Biochemist: The target is an antitoxin Xre/MbcA/ParS toxin-binding domain-containing protein from the Burkholderia cepacia complex: MKRKGIETSIGTSGFGARPHDFEAFRKMGPLEQRSLIREGMQAIVVERVAKNLLHIPLRTLLSSLGLRNSTILRKISKNKRLSSAESDQIARVLSMFEHAVEVFEDEALAAEWALRPNIELAGLRPLDALDSQPSYDRVHDLLTRITFGLSI

The starting nanobody is: QVQLQESGGGLVQAGGSLRLSCAASERISRINAMGWFRQGPGKEREFAAAIMKSGGGTYYADSVKGRFTISRDNDKNTVYLQMNSLKPDDTAVYYCAAARRSKYHRSLGGIKLTYWGQGTQVTVSS

The predicted pose of the binder on its target:
């Protein structure tokens, strides 16, 4: 019987360690996402969301989410995991982005929309409205209304 | 042109359940999204629930989360709204909606065609 510790260490990497993890998140059910958030995502995921999904500087994403630059940068450099609270913020960005891609059927347009101030969000960008459950829910409601031609 | 026919409305006591149905005149698998809106007395029509085309998500207004479930049956060409734990505040005319959109490249106003049913009354008594 072979010990698994040396063969499976890559397979036990946390969420966010690989470029394709965003696709995996989309396929997760709510209870799987809850477990992922409580376990904590790899801190590098924040940089990947900023650069690969939203095409913005890491500092810009951290400011929008109310995350401390020094804390997140240290976690990235040391290959550490995000806290559950930090992971929840990233999960909200991923969920909002997925909904926006469904609505606009274009990842670039979804990212542009998320970064554009919106009068129906009191002038906030959708990305800046994810820091509380009520405002996060309003962003999803807005995307649904856009789907039915009732909002921009 | 998509024609939509709602059914399943009626009078129910608070705490009860109803299931609304919305039959479509064309294949719902080809419609970008279907949903339910409602309009209470003297109020504006408001969103209740939506389901995106196959592979997409479901979305709910805060006032109905956990109590309402939207689903589809592509073979019957029908979208359902299962409404549980009904409250008097859920009293409204419920409208089915279907959104059909063109591919969008550079403009965010891409939703162009929304079709509405005639509505079905739901009345929740205390």
């Amino acid at each position: 019987m072979k010990r698994k510790g040396i063969e499976t260490s890559i397979g036990t990497s946390g969420f966010g360690a690989r470029p394709h993890d965003f696709e995996a998140f989309r396929k997760m059910g709510p209870l799987e996402q809850r477990s992922l958030i409580r376990e904590g995502m790899q801190a590098i995921v924040v940089e990947r969301v900023a650069k690969n999904l939203l095409h913005i500087p890491l500092r810009t994403l951290l400011s929008s989410l109310g995350l401390r630059n020094s804390t997140i940068l240290r976690k990235i450099s040391k290959n550490k995991r995000l806290s559950s609270a930090e992971s929840d913020q990233i999960a909200r960005v991923l969920s909002m982005f997925e909904h926006a891609v469904e609505v606009f059927e274009d990842e670039a347009l979804a990212a542009e929309w998320a970064l554009r101030p919106n009068i129906e969000l009191a002038g906030l960008r959708p990305l800046d409205a994810l820091d509380s459950q009520p405002s996060y829910d309003r962003v999803h409601d807005l995307l649904t209304r856009i789907t039915f031609g009732l909002s921009i | 042109q998509v024609q939509l026919q709602e059914s399943g409305g009626g009078l129910v006591q608070a705490g009860g359940s109803l299931r609304l149905s919305c039959a479509a005149s064309e294949r719902i698998s080809r419609i970008n999204a279907m949903g339910w809106f409602r309009q209470g007395p003297g109020k504006e029509r408001e969103f209740a629930a939506a389901i995106m085309k196959s592979g997409g998500g479901t979305y709910y207004a805060d006032s109905v989360k956990g109590r309402f479930t939207i689903s589809r049956d592509n073979d019957k060409n029908t979208v359902y709204l299962q409404m549980n734990s009904l409250k008097p505040d859920d009293t409204a005319v419920y409208y089915c909606a279907a959104a059909r959109r063109s591919k969008y490249h550079r403009s965010l106003g891409g939703i162009k065609l929304t079709y509405w049913g005639q509505g079905t009354q739901v009345t929740v008594s205390s």

Where do they meet?

Structural biologist: On a mostly helical surface, around target residues His99 to Arg116 and Asp137 to Leu150. Numbering is sequential along each chain, nanobody included. All structures and binding effects here are computed, not measured.

Biochemist: The first design swaps Tyr59Gln and Thr114Phe. In CDR2, Tyr59 packs against target His99 and hydrogen-bonds to Glu102; in CDR3, Thr114 contacts target Phe148 and hydrogen-bonds to its backbone. Harmful or helpful?

Structural biologist: Very harmful, by prediction, leaving no reliable binding pose. Both swaps remove a hydroxyl, and either could be responsible.

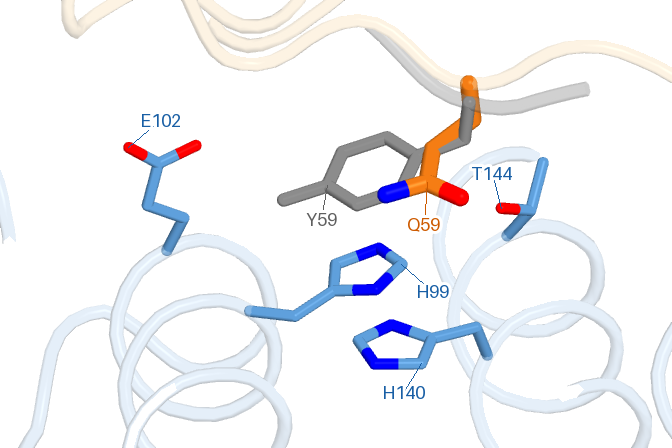
Tyr59Gln with target His99, Glu102, His140 and Thr144; the old side chain is gray, the new one orange and the target blue. Here and below, any dashes link polar atoms that lie close in one sampled model; only those that persist from model to model count as bonds in the text.

Biochemist: Ala97, in CDR3, rests against target Phe148. Is Ala97His likely to hurt?

Structural biologist: Yes, badly. No convincing complex emerges, probably because a polar ring cannot fit where a methyl meets Phe148.

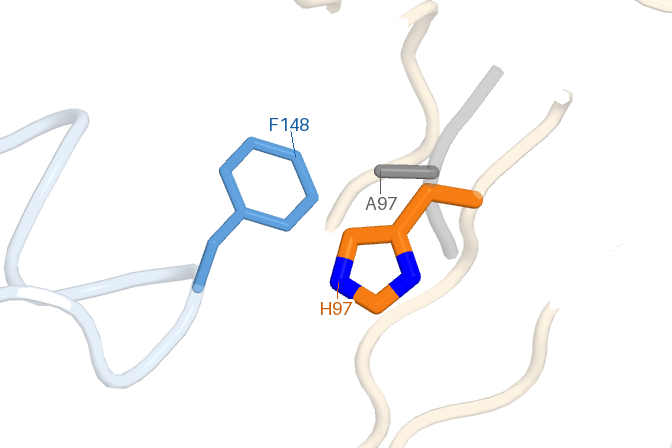
Ala97His beside target Phe148.

Biochemist: Ser107, in CDR3, grazes target Leu109. Does Ser107Gly bind less well than the baseline, our best so far?

Structural biologist: No, it is predicted to bind better, and becomes the baseline. Glycine still only grazes Leu109, but binder Tyr59 gains packing on target Glu102, and binder Lys112 on target Thr147. Added flexibility may let the loop settle.

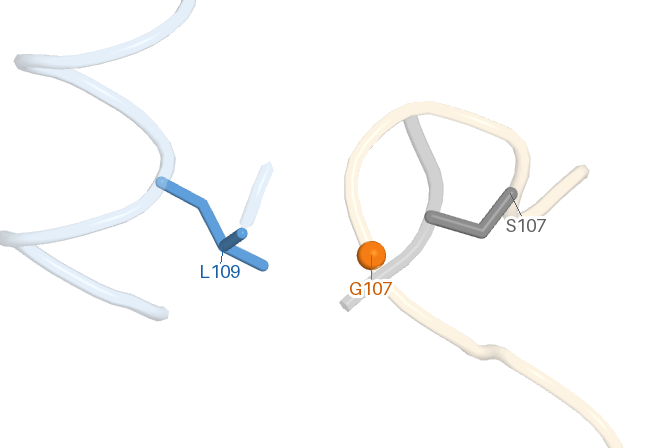
Ser107Gly beside target Leu109.

Biochemist: In CDR3, Arg101 brushes target Phe104 and Glu105, while Leu108 nestles against target Phe104, Leu109, Glu112, Trp113 and Arg116. Would Arg101Asp with Leu108Ile be a step backward?

Structural biologist: Yes, modelled binding worsens sharply, with no dependable pose. Aspartate might repel Glu105, or isoleucine might fit poorly; this design cannot separate them.

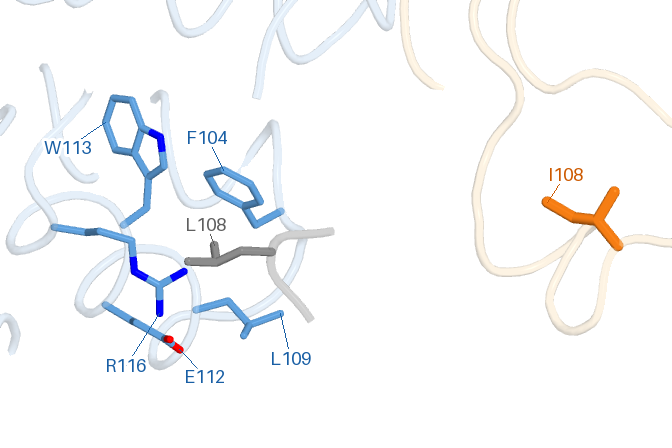
Leu108Ile laid onto the earlier design's pose, with target Phe104, Leu109, Glu112, Trp113 and Arg116.

Biochemist: Gly35, in CDR1, just reaches target Phe148. Is Gly35Leu likely to strengthen binding?

Structural biologist: No, it probably weakens it greatly, and the pose becomes uncertain. Glycine may be leaving room that Phe148 needs.

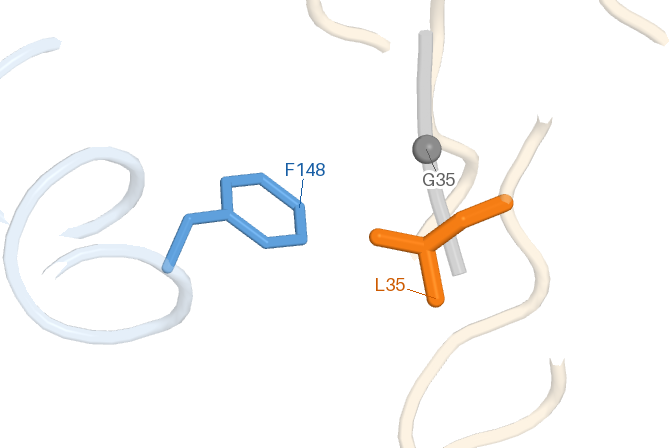
Gly35Leu beside target Phe148.

Biochemist: Ala33, in CDR1, lies against target Phe148; His105, in CDR3, has no stable contact. Is Ala33Pro with His105Arg harmful or helpful?

Structural biologist: Strongly harmful, the predictions say. Proline touches target Thr147 and Phe148, while arginine finds no lasting partner. Binder Lys112 gains a hydrogen bond to Thr147's backbone, but binder Thr114 loses its packing on Phe148. Those shifts hardly explain so large a drop.

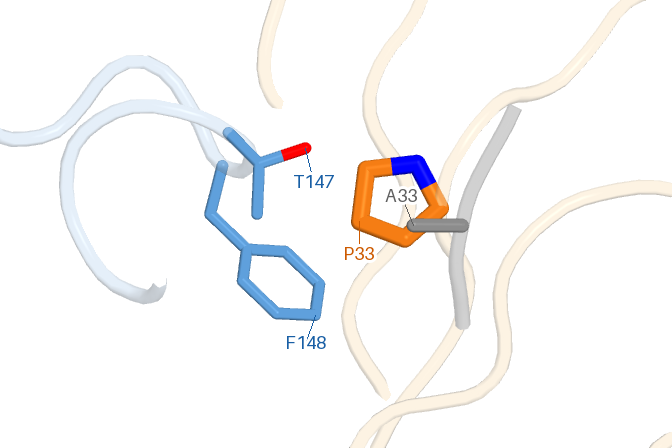
Ala33Pro with target Thr147 and Phe148.

Biochemist: Met34, in CDR1, skims target Phe148, and Gly55, in CDR2, skims target Arg26. Is Met34Phe with Gly55Phe likely to hurt?

Structural biologist: No, predicted binding stays about the same, and so does the baseline. Phe34 remains marginal. Phe55 packs against target Arg26, Glu98 and Glu102, its backbone hydrogen-bonding to Glu102, but binder Lys53 loses its salt bridge to target Glu105. Gains and losses may cancel.

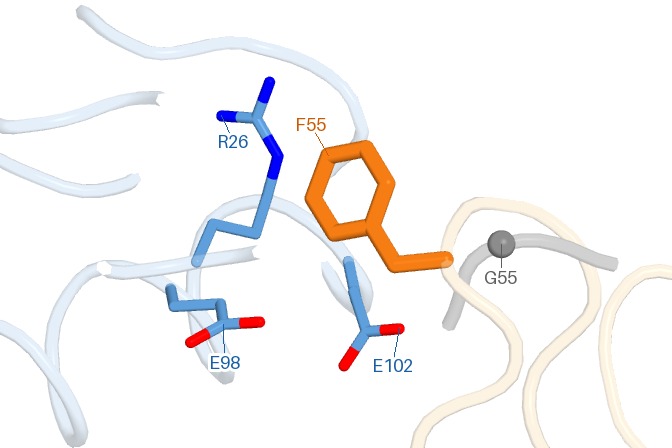
Gly55Phe with target Arg26, Glu98 and Glu102.

Biochemist: Next come Gly55Asp, at that lightly touching position, and Ala99Met in CDR3, where alanine meets target Thr147 and Phe148. Does this bind less well?

Structural biologist: Yes, far less well in the prediction, with no credible pose. Methionine may crowd those residues, or aspartate may repel nearby target glutamates.

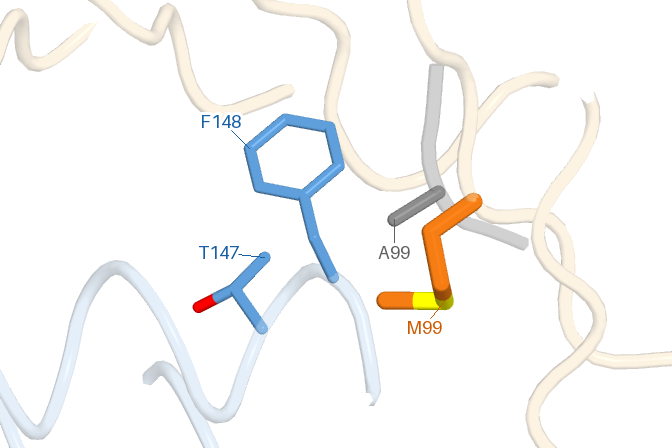
Ala99Met with target Thr147 and Phe148.

Biochemist: Lys112, in CDR3, hydrogen-bonds to target Val103's backbone and leans on Thr147. Would Lys112Arg be a step backward?

Structural biologist: No, a predicted step forward, and the new baseline. Arginine keeps the hydrogen bond and packs against target Val103 and Gly149 instead. Binder Arg101 now packs on target Phe104 and hydrogen-bonds to its backbone. The broad guanidinium group may seat the loop better.

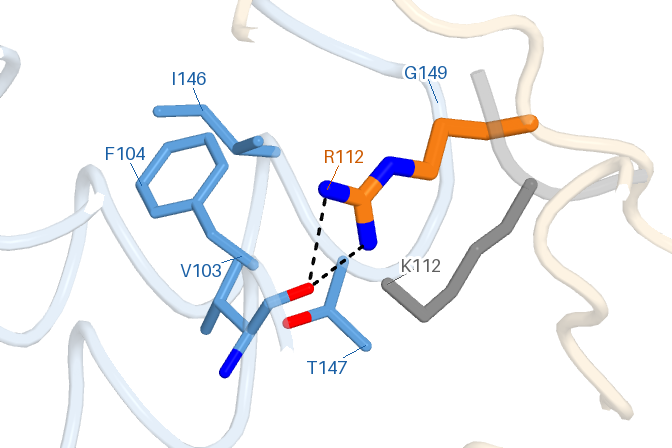
Lys112Arg with target Val103, Phe104, Ile146, Thr147 and Gly149.

Biochemist: Back to Ala99, against target Thr147 and Phe148. Is Ala99Trp alone likely to strengthen binding?

Structural biologist: No, it probably weakens it severely, leaving no trustworthy pose. The space seems too tight for bulk, which would also fit the methionine result.

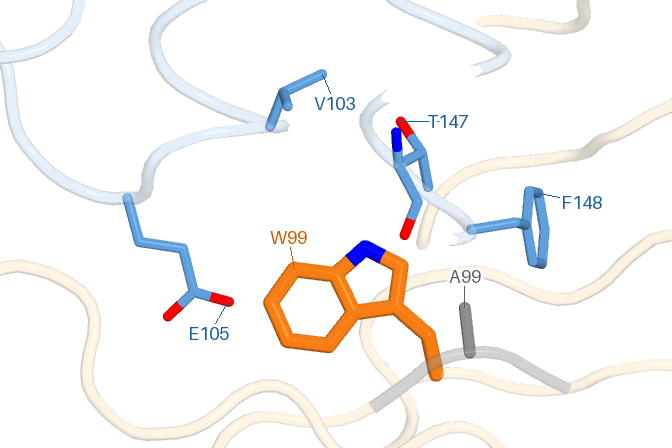
Ala99Trp with target Val103, Glu105, Thr147 and Phe148.

Biochemist: And Leu108Ile alone, where leucine meets the patch around target Phe104 and Trp113: harmful or helpful?

Structural biologist: Neither, by prediction, so the baseline stands. Isoleucine keeps the patch except target Leu109, and binder Asp62 loses a salt bridge to target Arg138. This tolerance points to Arg101Asp in the earlier pair, although the baseline has since changed.

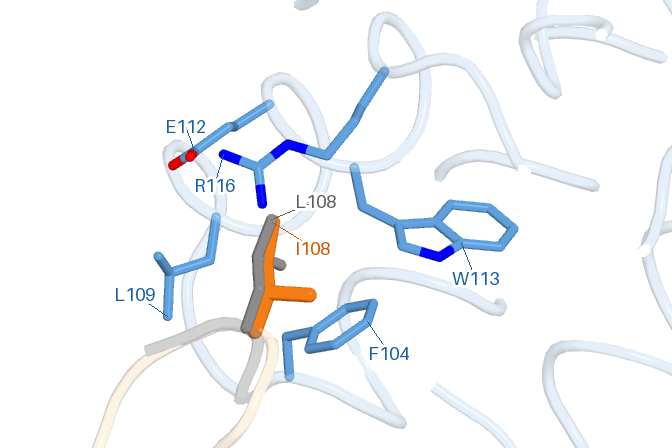
Leu108Ile with target Phe104, Leu109, Glu112, Trp113 and Arg116.

Biochemist: Is Gly35Trp with Leu108Glu likely to hurt? Those replace the glycine beside target Phe148 and that same leucine.

Structural biologist: Yes, heavily; no reliable complex is predicted. Tryptophan may crowd Phe148, as leucine seemed to, and glutamate would bring charge to a largely hydrophobic patch beside target Glu112. Either might suffice.

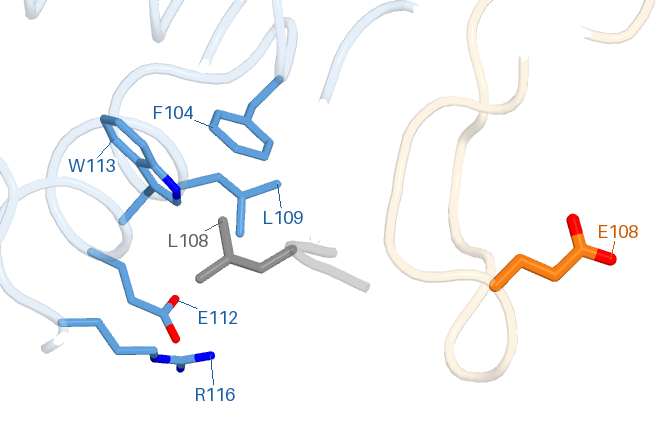
Leu108Glu laid onto the earlier design's pose, with target Phe104, Leu109, Glu112, Trp113 and Arg116.

Biochemist: Gly55 now brushes target Glu102. Does Gly55Lys bind less well than the baseline?

Structural biologist: No, about as well in the model, and it isn't kept. Lysine packs against Glu102, and the backbones of binder residues 55 and 56 hydrogen-bond to that glutamate. Repulsion from nearby target Arg26 may offset this.

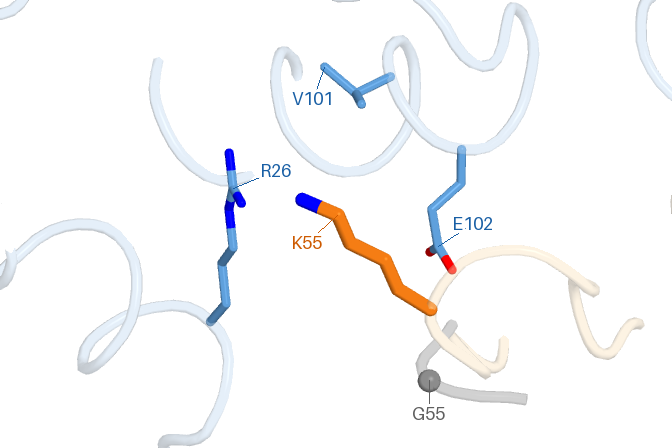
Gly55Lys with target Arg26, Val101 and Glu102.

Biochemist: Met52, in CDR2, contacts target Glu102, Val103 and Thr147; Gly109, in CDR3, has no persistent partner. Would Met52Tyr with Gly109Tyr be a step backward?

Structural biologist: No, a computed step forward, and both join the baseline. Tyr52 keeps those contacts, adds target His99, and hydrogen-bonds to His99 and Thr147. Tyr109 merely grazes target Arg116. Binder Asn32 gains a hydrogen bond to Glu102's backbone, and binder Arg112 packs on Thr147. Tyr52's ring and hydroxyl appear to suit this partly polar spot, but neither swap is tested alone.

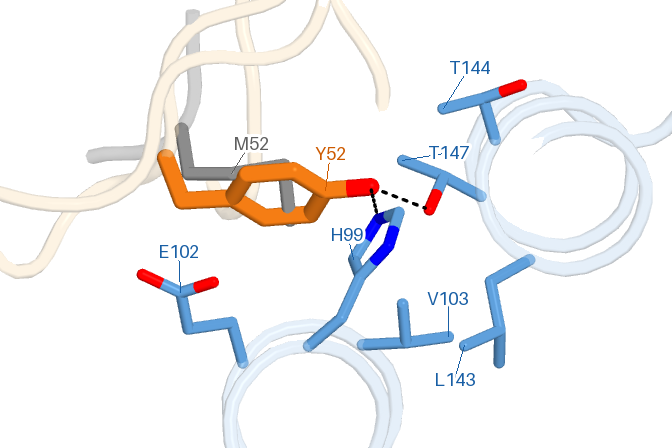
Met52Tyr with target His99, Glu102, Val103, Leu143, Thr144 and Thr147.

Biochemist: Gly107 lightly touches target Phe104 and Leu109, while Thr114 packs on target Phe148 and hydrogen-bonds to its backbone. Is Gly107Ala with Thr114Trp likely to strengthen binding?

Structural biologist: No, it probably weakens it greatly. Alanine grazes only Leu109. Tryptophan packs against target Phe148 and Gly149, hydrogen-bonding to Thr147's backbone instead. Binder Lys53 loses its salt bridge to target Glu105, and binder Leu108 loses target Glu112 and Trp113. Either swap could be displacing CDR3.

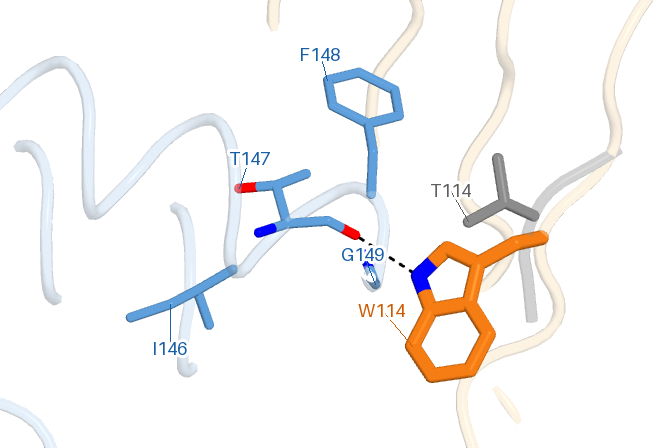
Thr114Trp with target Ile146, Thr147, Phe148 and Gly149.

Biochemist: Which design is best overall?

Structural biologist: The one carrying Met52Tyr, Ser107Gly, Gly109Tyr and Lys112Arg, confidently posed and predicted to bind far better than the start: QVQLQESGGGLVQAGGSLRLSCAASERISRINAMGWFRQGPGKEREFAAAIYKSGGGTYYADSVKGRFTISRDNDKNTVYLQMNSLKPDDTAVYYCAAARRSKYHRGLYGIRLTYWGQGTQVTVSS

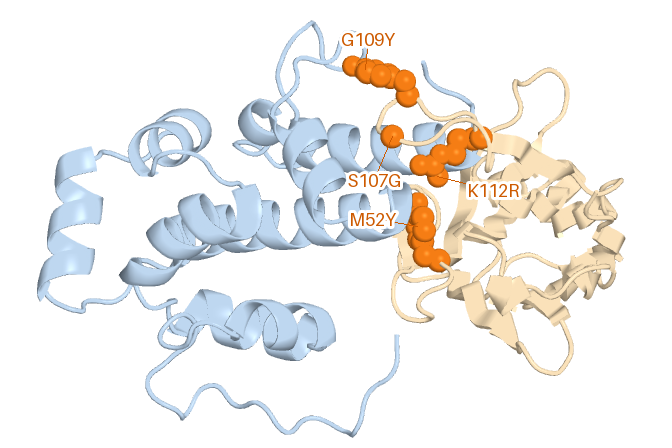
The final complex, target pale blue and binder pale orange, with side chains that differ from the start as orange spheres.

Biochemist: So what does this target want?

Structural biologist: The predictions favor room for target Phe148, with small binder residues Gly35, Ala50, Ala97 and Ala99 around it and Thr114 holding its backbone. Framework Phe37 covers target Phe148 and Leu150, and Phe47 covers Thr144. Binder tyrosines 52 and 59 offer rings and hydrogen bonds around target His99 and Glu102, while binder Asn32 and Lys53 pair with target Glu105.

In CDR3, they favor arginines at 101 and 112 to reach the target's backbone, glycine at 107, and leucine or isoleucine at 108 against target Phe104 and Trp113. Extra contacts at binder position 55 bring no clear predicted gain. Above all, avoid bulk at 35, 97 and 99. Be wary, too, of aromatics at 114 and acids at 55, 101 or 108, though those appear only in paired swaps.